The target is a response regulatory domain-containing protein from Legionella, possibly just one domain of it.

Target sequence: MPIPFILLVEDNLIALTTIQSLAKQSQCRWLSADNAELAFSLATENQFDLIITDLGLPDFSGLELATRIRDWEVLNNKKPVPIIGLTVHAMNEEALSAGMNDLFMKPLTKADFQKLLADYVSK

Starting minibinder sequence: SEEEARRFLRELRAELEVAREQGFFDREEMDLVVRYAEREAESFSPEERREVREELESYENDLEEAENQ

Predicted complex (target, then binder):
Amino acid sequence: MPIPFILLVEDNLIALTTIQSLAKQSQCRWLSADNAELAFSLATENQFDLIITDLGLPDFSGLELATRIRDWEVLNNKKPVPIIGLTVHAMNEEALSAGMNDLFMKPLTKADFQKLLADYVSK
Amino acid sequence: SEEEARRFLRELRAELEVAREQGFFDREEMDLVVRYAEREAESFSPEERREVREELESYENDLEEAENQ
């Protein structure tokens, strides 16, 4: 079974460290970005199985990041990567319109992470 | 500002609680978190910096107790 390869987008190092620890415990590979511009570059330069992004990023929002990734995928004939937003509030309509697949509340728990893998990193 | 410090403390507490429940940060992870929290707190008031330090110490004490069990 291939090892999941995940992009983690979070500008808060404490939250990022928590998610990286969850990914490590679940035996995933990952790259991390602390801003949306870097995240977009990594997303277009690599083939991730899943992208987990905070909505509040320092340069532009995770919603705009998702929109740009979707646009890039269409232009380059790529299959959509699952994109999951992390939020402090429930806001499904804007996330769905931006092309995100789901939203999870912060902080992300181990149970949440395992559910994301099961639901979106399918075999 | 006081609002920024309160937000940081709220986030710190929430993330440390997840770490307690999910198997604690390893040493390298905890070192990164401590250095980051101390750097962010440099602009906080002395009282707010003390609160940050107390949260980190509480977590480290809980980690030590977990390792002894």

Every structure and binding outcome here is a computed prediction, and none has been measured.

## Variant 1

Does E29H/L32I make the starting design, our first reference, a weaker binder? Yes, it is predicted to be weaker. In the binder's second helix, E29 rests against target T17 and forms a salt bridge with target K24, while L32 only grazes target L13. Histidine lacks the negative charge for that bridge, a plausible cost, but the variant cannot be placed reliably on the target.

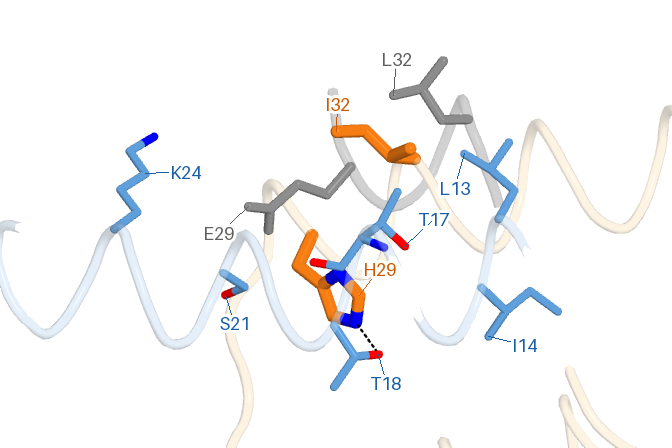
E29H/L32I near target L13, T17 and K24, with old side chains gray, new ones orange and target residues blue. Here and below, any dashes link polar atoms that lie close in one sampled model; the description keeps to bonds found in a majority of the models.

## Variant 2

Does E15Q/F25L/L32R weaken the interaction? No, the predicted interaction is essentially unaffected, and the reference stays. In the binder's first helix, Q15 preserves the glutamate's packing on target I14 and A15 and its hydrogen bond to T18, suggesting that the charge is dispensable. In the loop between the binder's helices, L25 keeps target T17 but loses T18. Binder R32 merely skims the surface.

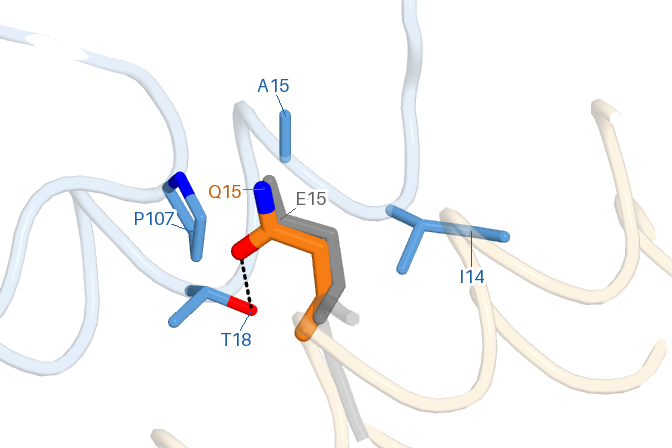
E15Q beside target I14, A15, T18 and P107.

## Variant 3

Would you expect E15V/F25G/V33Y to loosen or tighten the binder's grip? The model says it loosens, and offers no dependable arrangement of the complex. Valine cannot make E15's hydrogen bond to target T18, glycine removes the ring covering target T17 and T18, and tyrosine adds bulk where the second helix meets target T17. Any of these could be responsible.

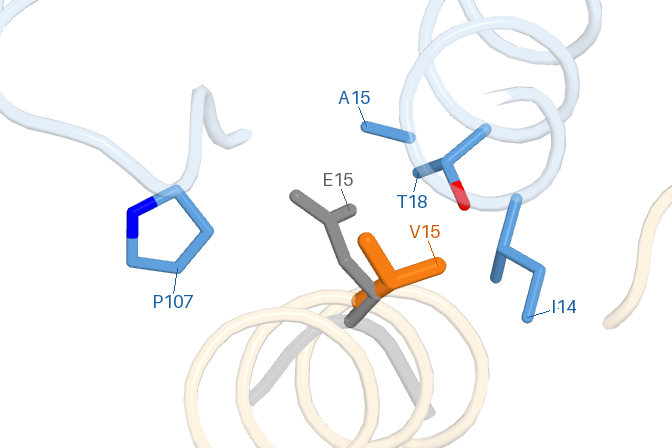
E15V beside target I14, A15, T18 and P107.

## Variant 4

Which better describes F24L, a stronger binder than the reference or a weaker one? A far stronger one in the prediction, and it becomes the reference. F24, in the binder's loop, has no lasting contact with the target. L24 packs against target L22, and its backbone hydrogen-bonds to target S21.

Nearby, binder Q22 gains a hydrogen bond to the backbone of target K110, and the backbone of binder G23 gains one to target Q25. Binder E15 reaches target P107, though V18 leaves target T18. The smaller, more flexible leucine probably lets the whole loop settle against the target helix.

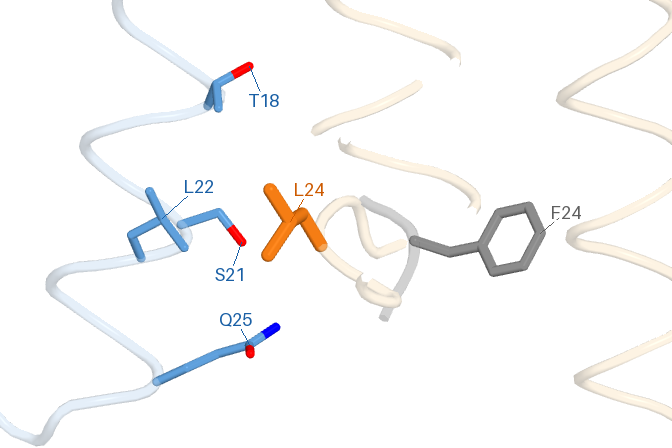
F24L among target T18, S21, L22 and Q25.

## Variant 5

Does L12Y/L32E weaken or strengthen binding? It weakens predicted binding. Y12, in the first helix, still lies against target I14, and E32 grazes target L13 as leucine does. However, binder F8 and E15 both lose I14, and E15 loses its hydrogen bond to target T18. The larger ring may crowd its neighbours away.

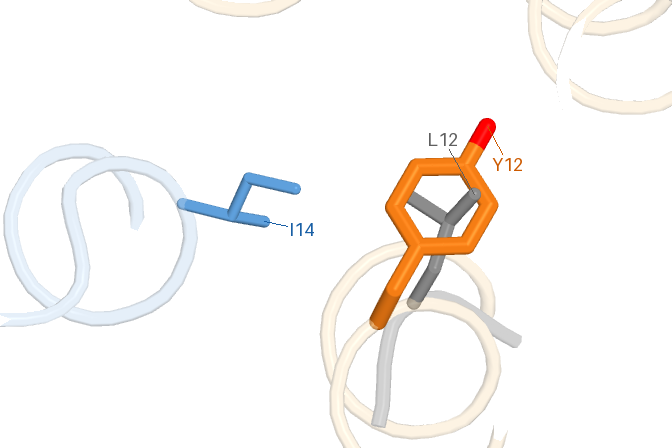
L12Y beside target I14.

## Variant 6

Might E15Y/F25L/E29N make this a weaker binder? Yes, much weaker, according to the model. Y15 retains the glutamate's packing and lies against target T18 instead of hydrogen-bonding to it. L25 again loses T18. Neutral N29 gives up the salt bridge to target K24, and binder D26 loses its own bridge to that lysine, while V33 slips off target T17. Leaving K24 unpaired is a likely cost, though the mutations cannot be separated.

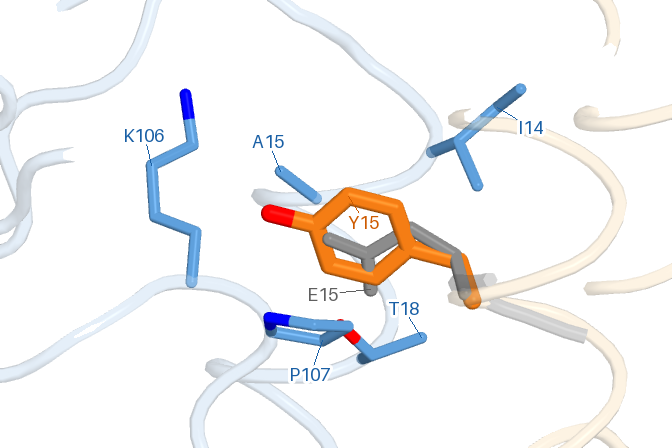
E15Y beside target I14, A15, T18, K106 and P107.

## Variant 7

Does V18L/F25W/V33A weaken the interaction? Yes, the computed interaction weakens greatly. L18, in the first helix, keeps valine's contacts with target P107 and T109. W25 reaches target I14 and hydrogen-bonds to T18 and, through its backbone, S21. But little A33 gives up most of valine's packing on target I14 and T17, binder A14 and E15 lose target P107, and Q22 loses its bond to target K110. New contacts in one place may come at the expense of fit elsewhere.

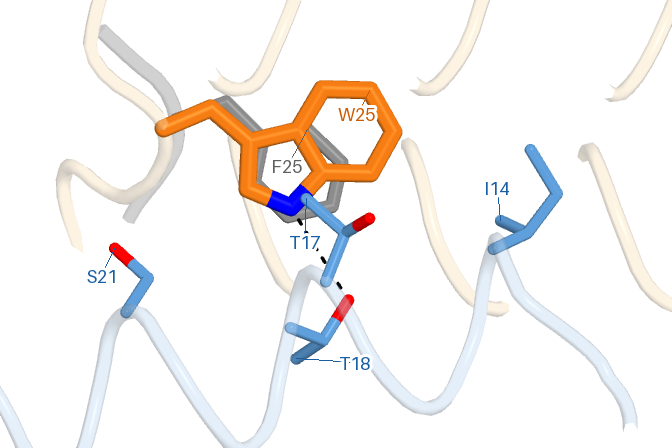
F25W among target I14, T17, T18 and S21.

## Variant 8

Will E15K/D26V/Y36R relax or firm up the binder's grip? The predicted grip is far weaker, with no trustworthy placement on the target. The mutations reverse the charge beside target T18, remove the loop's salt bridge to target K24, and replace the second helix's aromatic cover over target L13 and I14. Positive charges may sit poorly on these largely nonpolar patches.

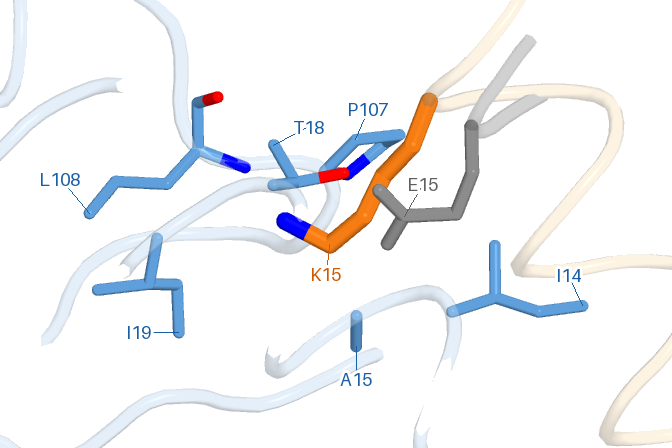
E15K, laid onto the earlier design's pose, near target I14, A15, T18 and P107.

## Variant 9

Is L24D/E29D a stronger binder than the reference, or a weaker one? A much weaker one, as modelled, and its position on the target is uncertain. Aspartate at binder position 24 puts a charge where leucine meets the hydrophobic target L22. At position 29 it keeps the charge but shortens the reach toward target K24. Both could hurt.

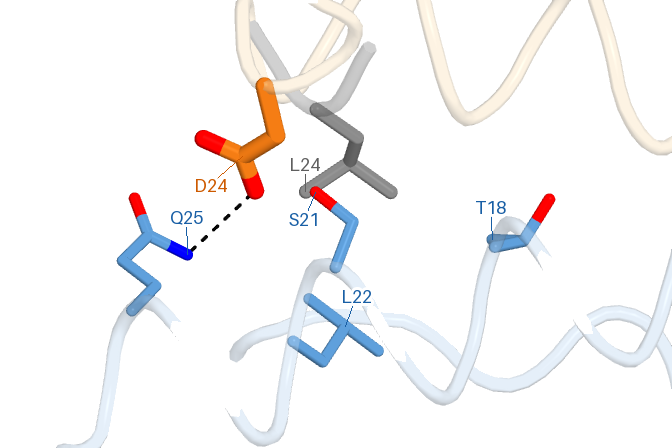
L24D among target T18, S21, L22 and Q25.

## Variant 10

Does F8K/L12I/F25L weaken or strengthen binding? Neither; predicted binding holds steady and the reference stays. K8, in the first helix, abandons target I14, but I12 still packs there and binder L16 joins it. L25 loses target T18 as binder L24 picks it up. Hydrophobic neighbours seem able to cover for one another, even as binder E15 and G23 lose their hydrogen bonds to target T18 and Q25.

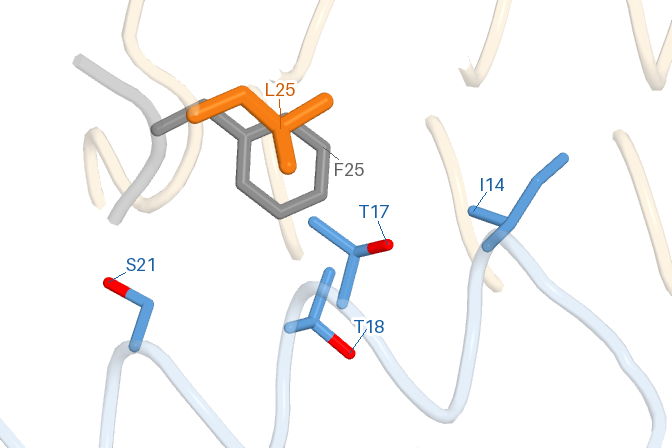
F25L among target I14, T17, T18 and S21.

## Variant 11

Do you suppose E11D/E15A makes a weaker binder? Yes, the prediction is far weaker and yields no reliable complex. In the reference's first helix, E11 only brushes target N12, whereas E15 packs on target I14, A15 and P107 and hydrogen-bonds to T18. Alanine is too short to do all that, making it the likelier cause.

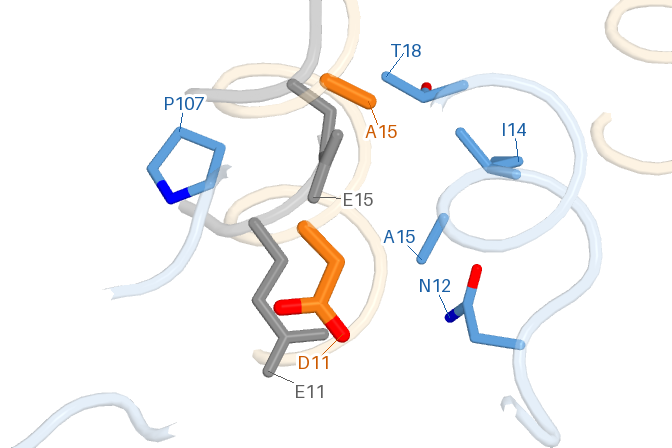
E11D/E15A near target N12, I14, A15, T18 and P107.

## Variant 12

Does A14R/V18L/E29D weaken the interaction? Yes, the modelled interaction weakens sharply. Binder A14, in the first helix, sits against target P107, while the long R14 only skims P107 and K106. Binder E15 loses P107 too. L18 keeps its predecessor's contacts, and D29 still bridges to target K24. Poorer packing on the proline may contribute, but the contacts hardly explain so large a drop.

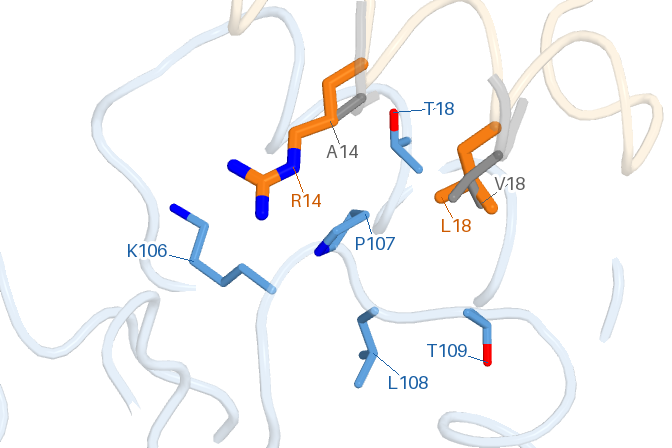
A14R/V18L near target K106, P107 and T109.

## Variant 13

Does A14R by itself loosen or tighten the grip? It loosens the predicted grip, though less than in the previous combination. R14 packs on target P107 as alanine does, without gaining a polar partner. Binder L12 loses target I14, and L24 trades its backbone hydrogen bond to target S21 for simple packing. In this setting, arginine may nudge the binder out of place.

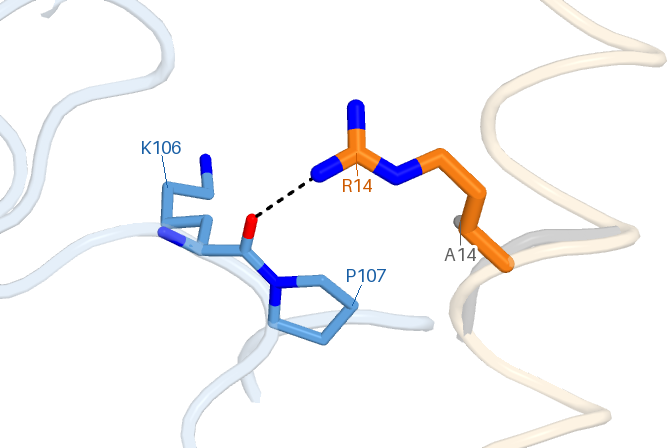
A14R beside target K106 and P107.

## Variant 14

Would you call L12Y/E15D stronger or weaker than the reference? Weaker, by the prediction. The short D15 keeps only target A15, losing I14, P107 and the hydrogen bond to T18, so the same charge is apparently no substitute for reach. Y12 stays on target I14, but binder F8 again loses it, as in variant 5. Binder L32 packs more closely on target L13.

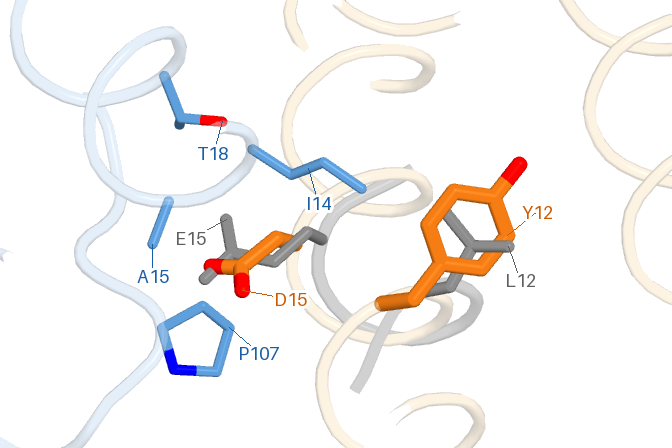
L12Y/E15D near target I14, A15, T18 and P107.

## Variant 15

Does E15Y/A37S weaken or strengthen binding? It strengthens predicted binding and becomes the reference. Y15 spans target I14, A15, T18 and P107, a broad, mostly nonpolar surface that plausibly suits a ring better than a carboxylate. S37, in the second helix, just reaches target I14, which alanine does not. The backbone bond to target S21 passes from binder L24 to F25, while L12 loses target I14 and Q22 loses its bond to target K110.

Tyrosine also appears in variant 6, so that poor prediction probably reflects its companion mutations.

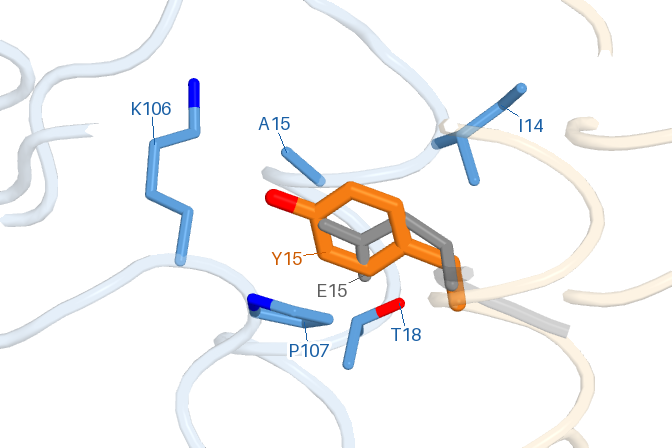
E15Y beside target I14, A15, T18, K106 and P107.

## Variant 16

Could A14R/D26G make this a weaker binder? No, it is in fact predicted to be stronger, and is carried forward. R14 packs on target P107 and now hydrogen-bonds to the backbone of target K106. G26 surrenders the salt bridge to target K24, but binder Q22 gains target T109 and bonds again to the K110 backbone, and L24 recovers its backbone bond to target S21.

Glycine may let the loop relax, or the new reference may position arginine better than in variant 13. The result belongs to the pair.

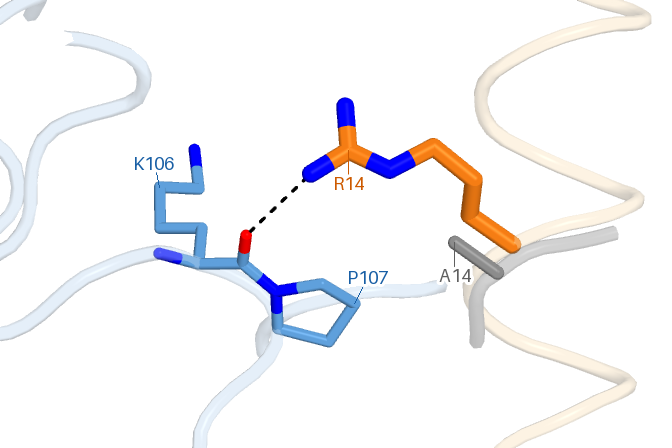
A14R beside target K106 and P107.

## Variant 17

Does E29D/S37T weaken the interaction? Yes, it weakens in the model. D29 still rests on target T17 but loses the salt bridge to target K24, which binder position 26 can no longer supply either. T37 grazes target I14 just as serine does, and binder F8 loses I14. The shorter acid is the more obvious suspect.

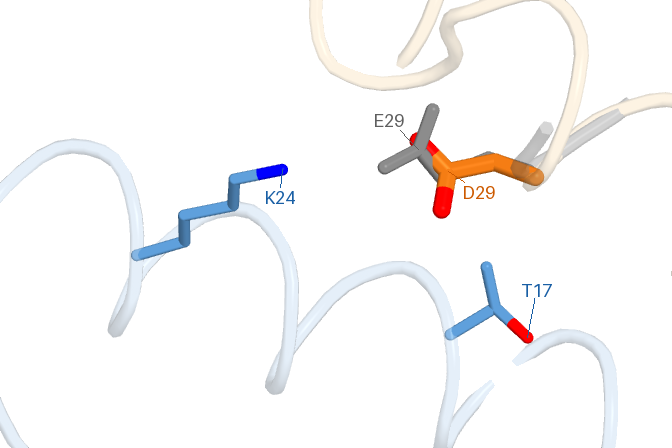
E29D beside target T17 and K24.

## Variant 18

What would E11D/L24I/L32W do to the binder's grip, weaken it or strengthen it? Weaken it considerably, the prediction says. Yet D11 gains a hydrogen bond to target N12, I24 adds packing on target T18, S21 and Q25, and W32 covers target L13 and T17. The only contact lost is between binder Q22 and target T109. The contacts do not explain this result, and having more of them is no guarantee of a better fit.

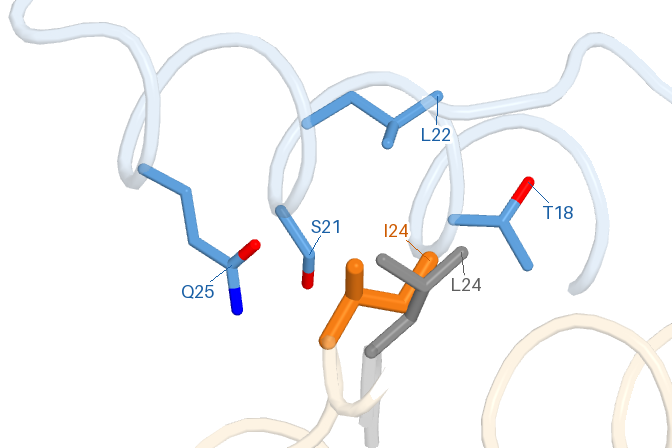
L24I among target T18, S21, L22 and Q25.

## Variant 19

Which is V18L/M30L/L32K, a stronger binder than the reference or a weaker one? A stronger one, as computed, and it becomes the reference. Here V18 packs only on target P107, and the longer L18 reaches T109 as well. K32 replaces a glancing contact with target L13 by a hydrogen bond to target Q20, and binder L24 gains target T18. Position 30, in the second helix, stays off the interface.

V18L also appears in variants 7 and 12, both predicted to be much weaker, where it adds no contact. Its value may depend on its surroundings, and it cannot take sole credit here.

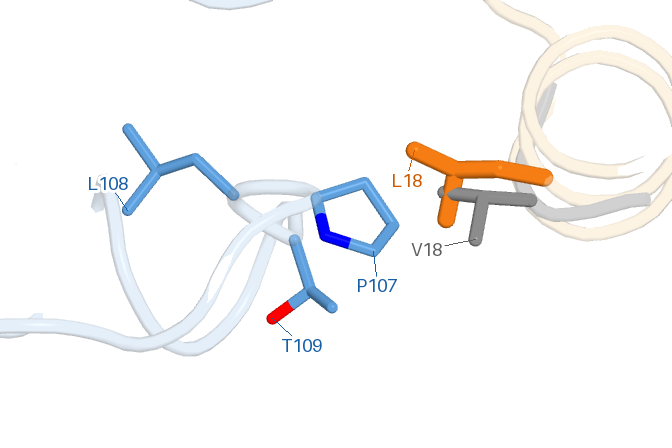
V18L beside target P107, L108 and T109.

## What the predictions favor

Variant 19 is the best design overall. It carries A14R/E15Y/V18L/F24L/D26G/M30L/L32K/A37S, has a confidently modelled interface, and is predicted to bind far better than the start.

Final sequence: SEEEARRFLRELRRYLELAREQGLFGREELDKVVRYSEREAESFSPEERREVREELESYENDLEEAENQ

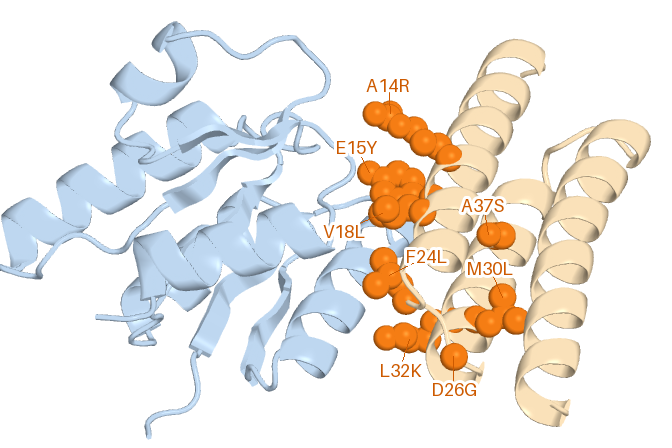
The final complex, with the target pale blue, the binder pale orange and side chains that differ from the start as orange spheres.

The predictions favor hydrophobic cover along the target helix from L13 to L22. Binder F8, L12, Y15, V33 and Y36 surround target I14, and F25 covers target T17 and T18. The clearest single gain is leucine at binder position 24, against target L22 with its backbone bonded to S21. Position 15 appears to need reach, supplied by glutamate, glutamine or tyrosine, with tyrosine in the best design.

On the target's loop, the favored arrangement has binder Y15 and L18 on P107, with R14 and Q22 hydrogen-bonding to the backbone at target K106 and K110. The arginine is favored only in context. Around the edge, the models favor glutamate at binder position 29, joined in the final design by E28, to pair with target K24, while binder K32 bonds to target Q20.

Mutations to avoid, judged mostly from combinations, are short side chains or lysine at binder position 15, tyrosine at 12, aspartate or isoleucine at 24, alanine or tyrosine at 33, and histidine, asparagine or aspartate in place of E29. Overall, the predictions favor side chains sized so that both binder helices and their connecting loop can sit on the target together.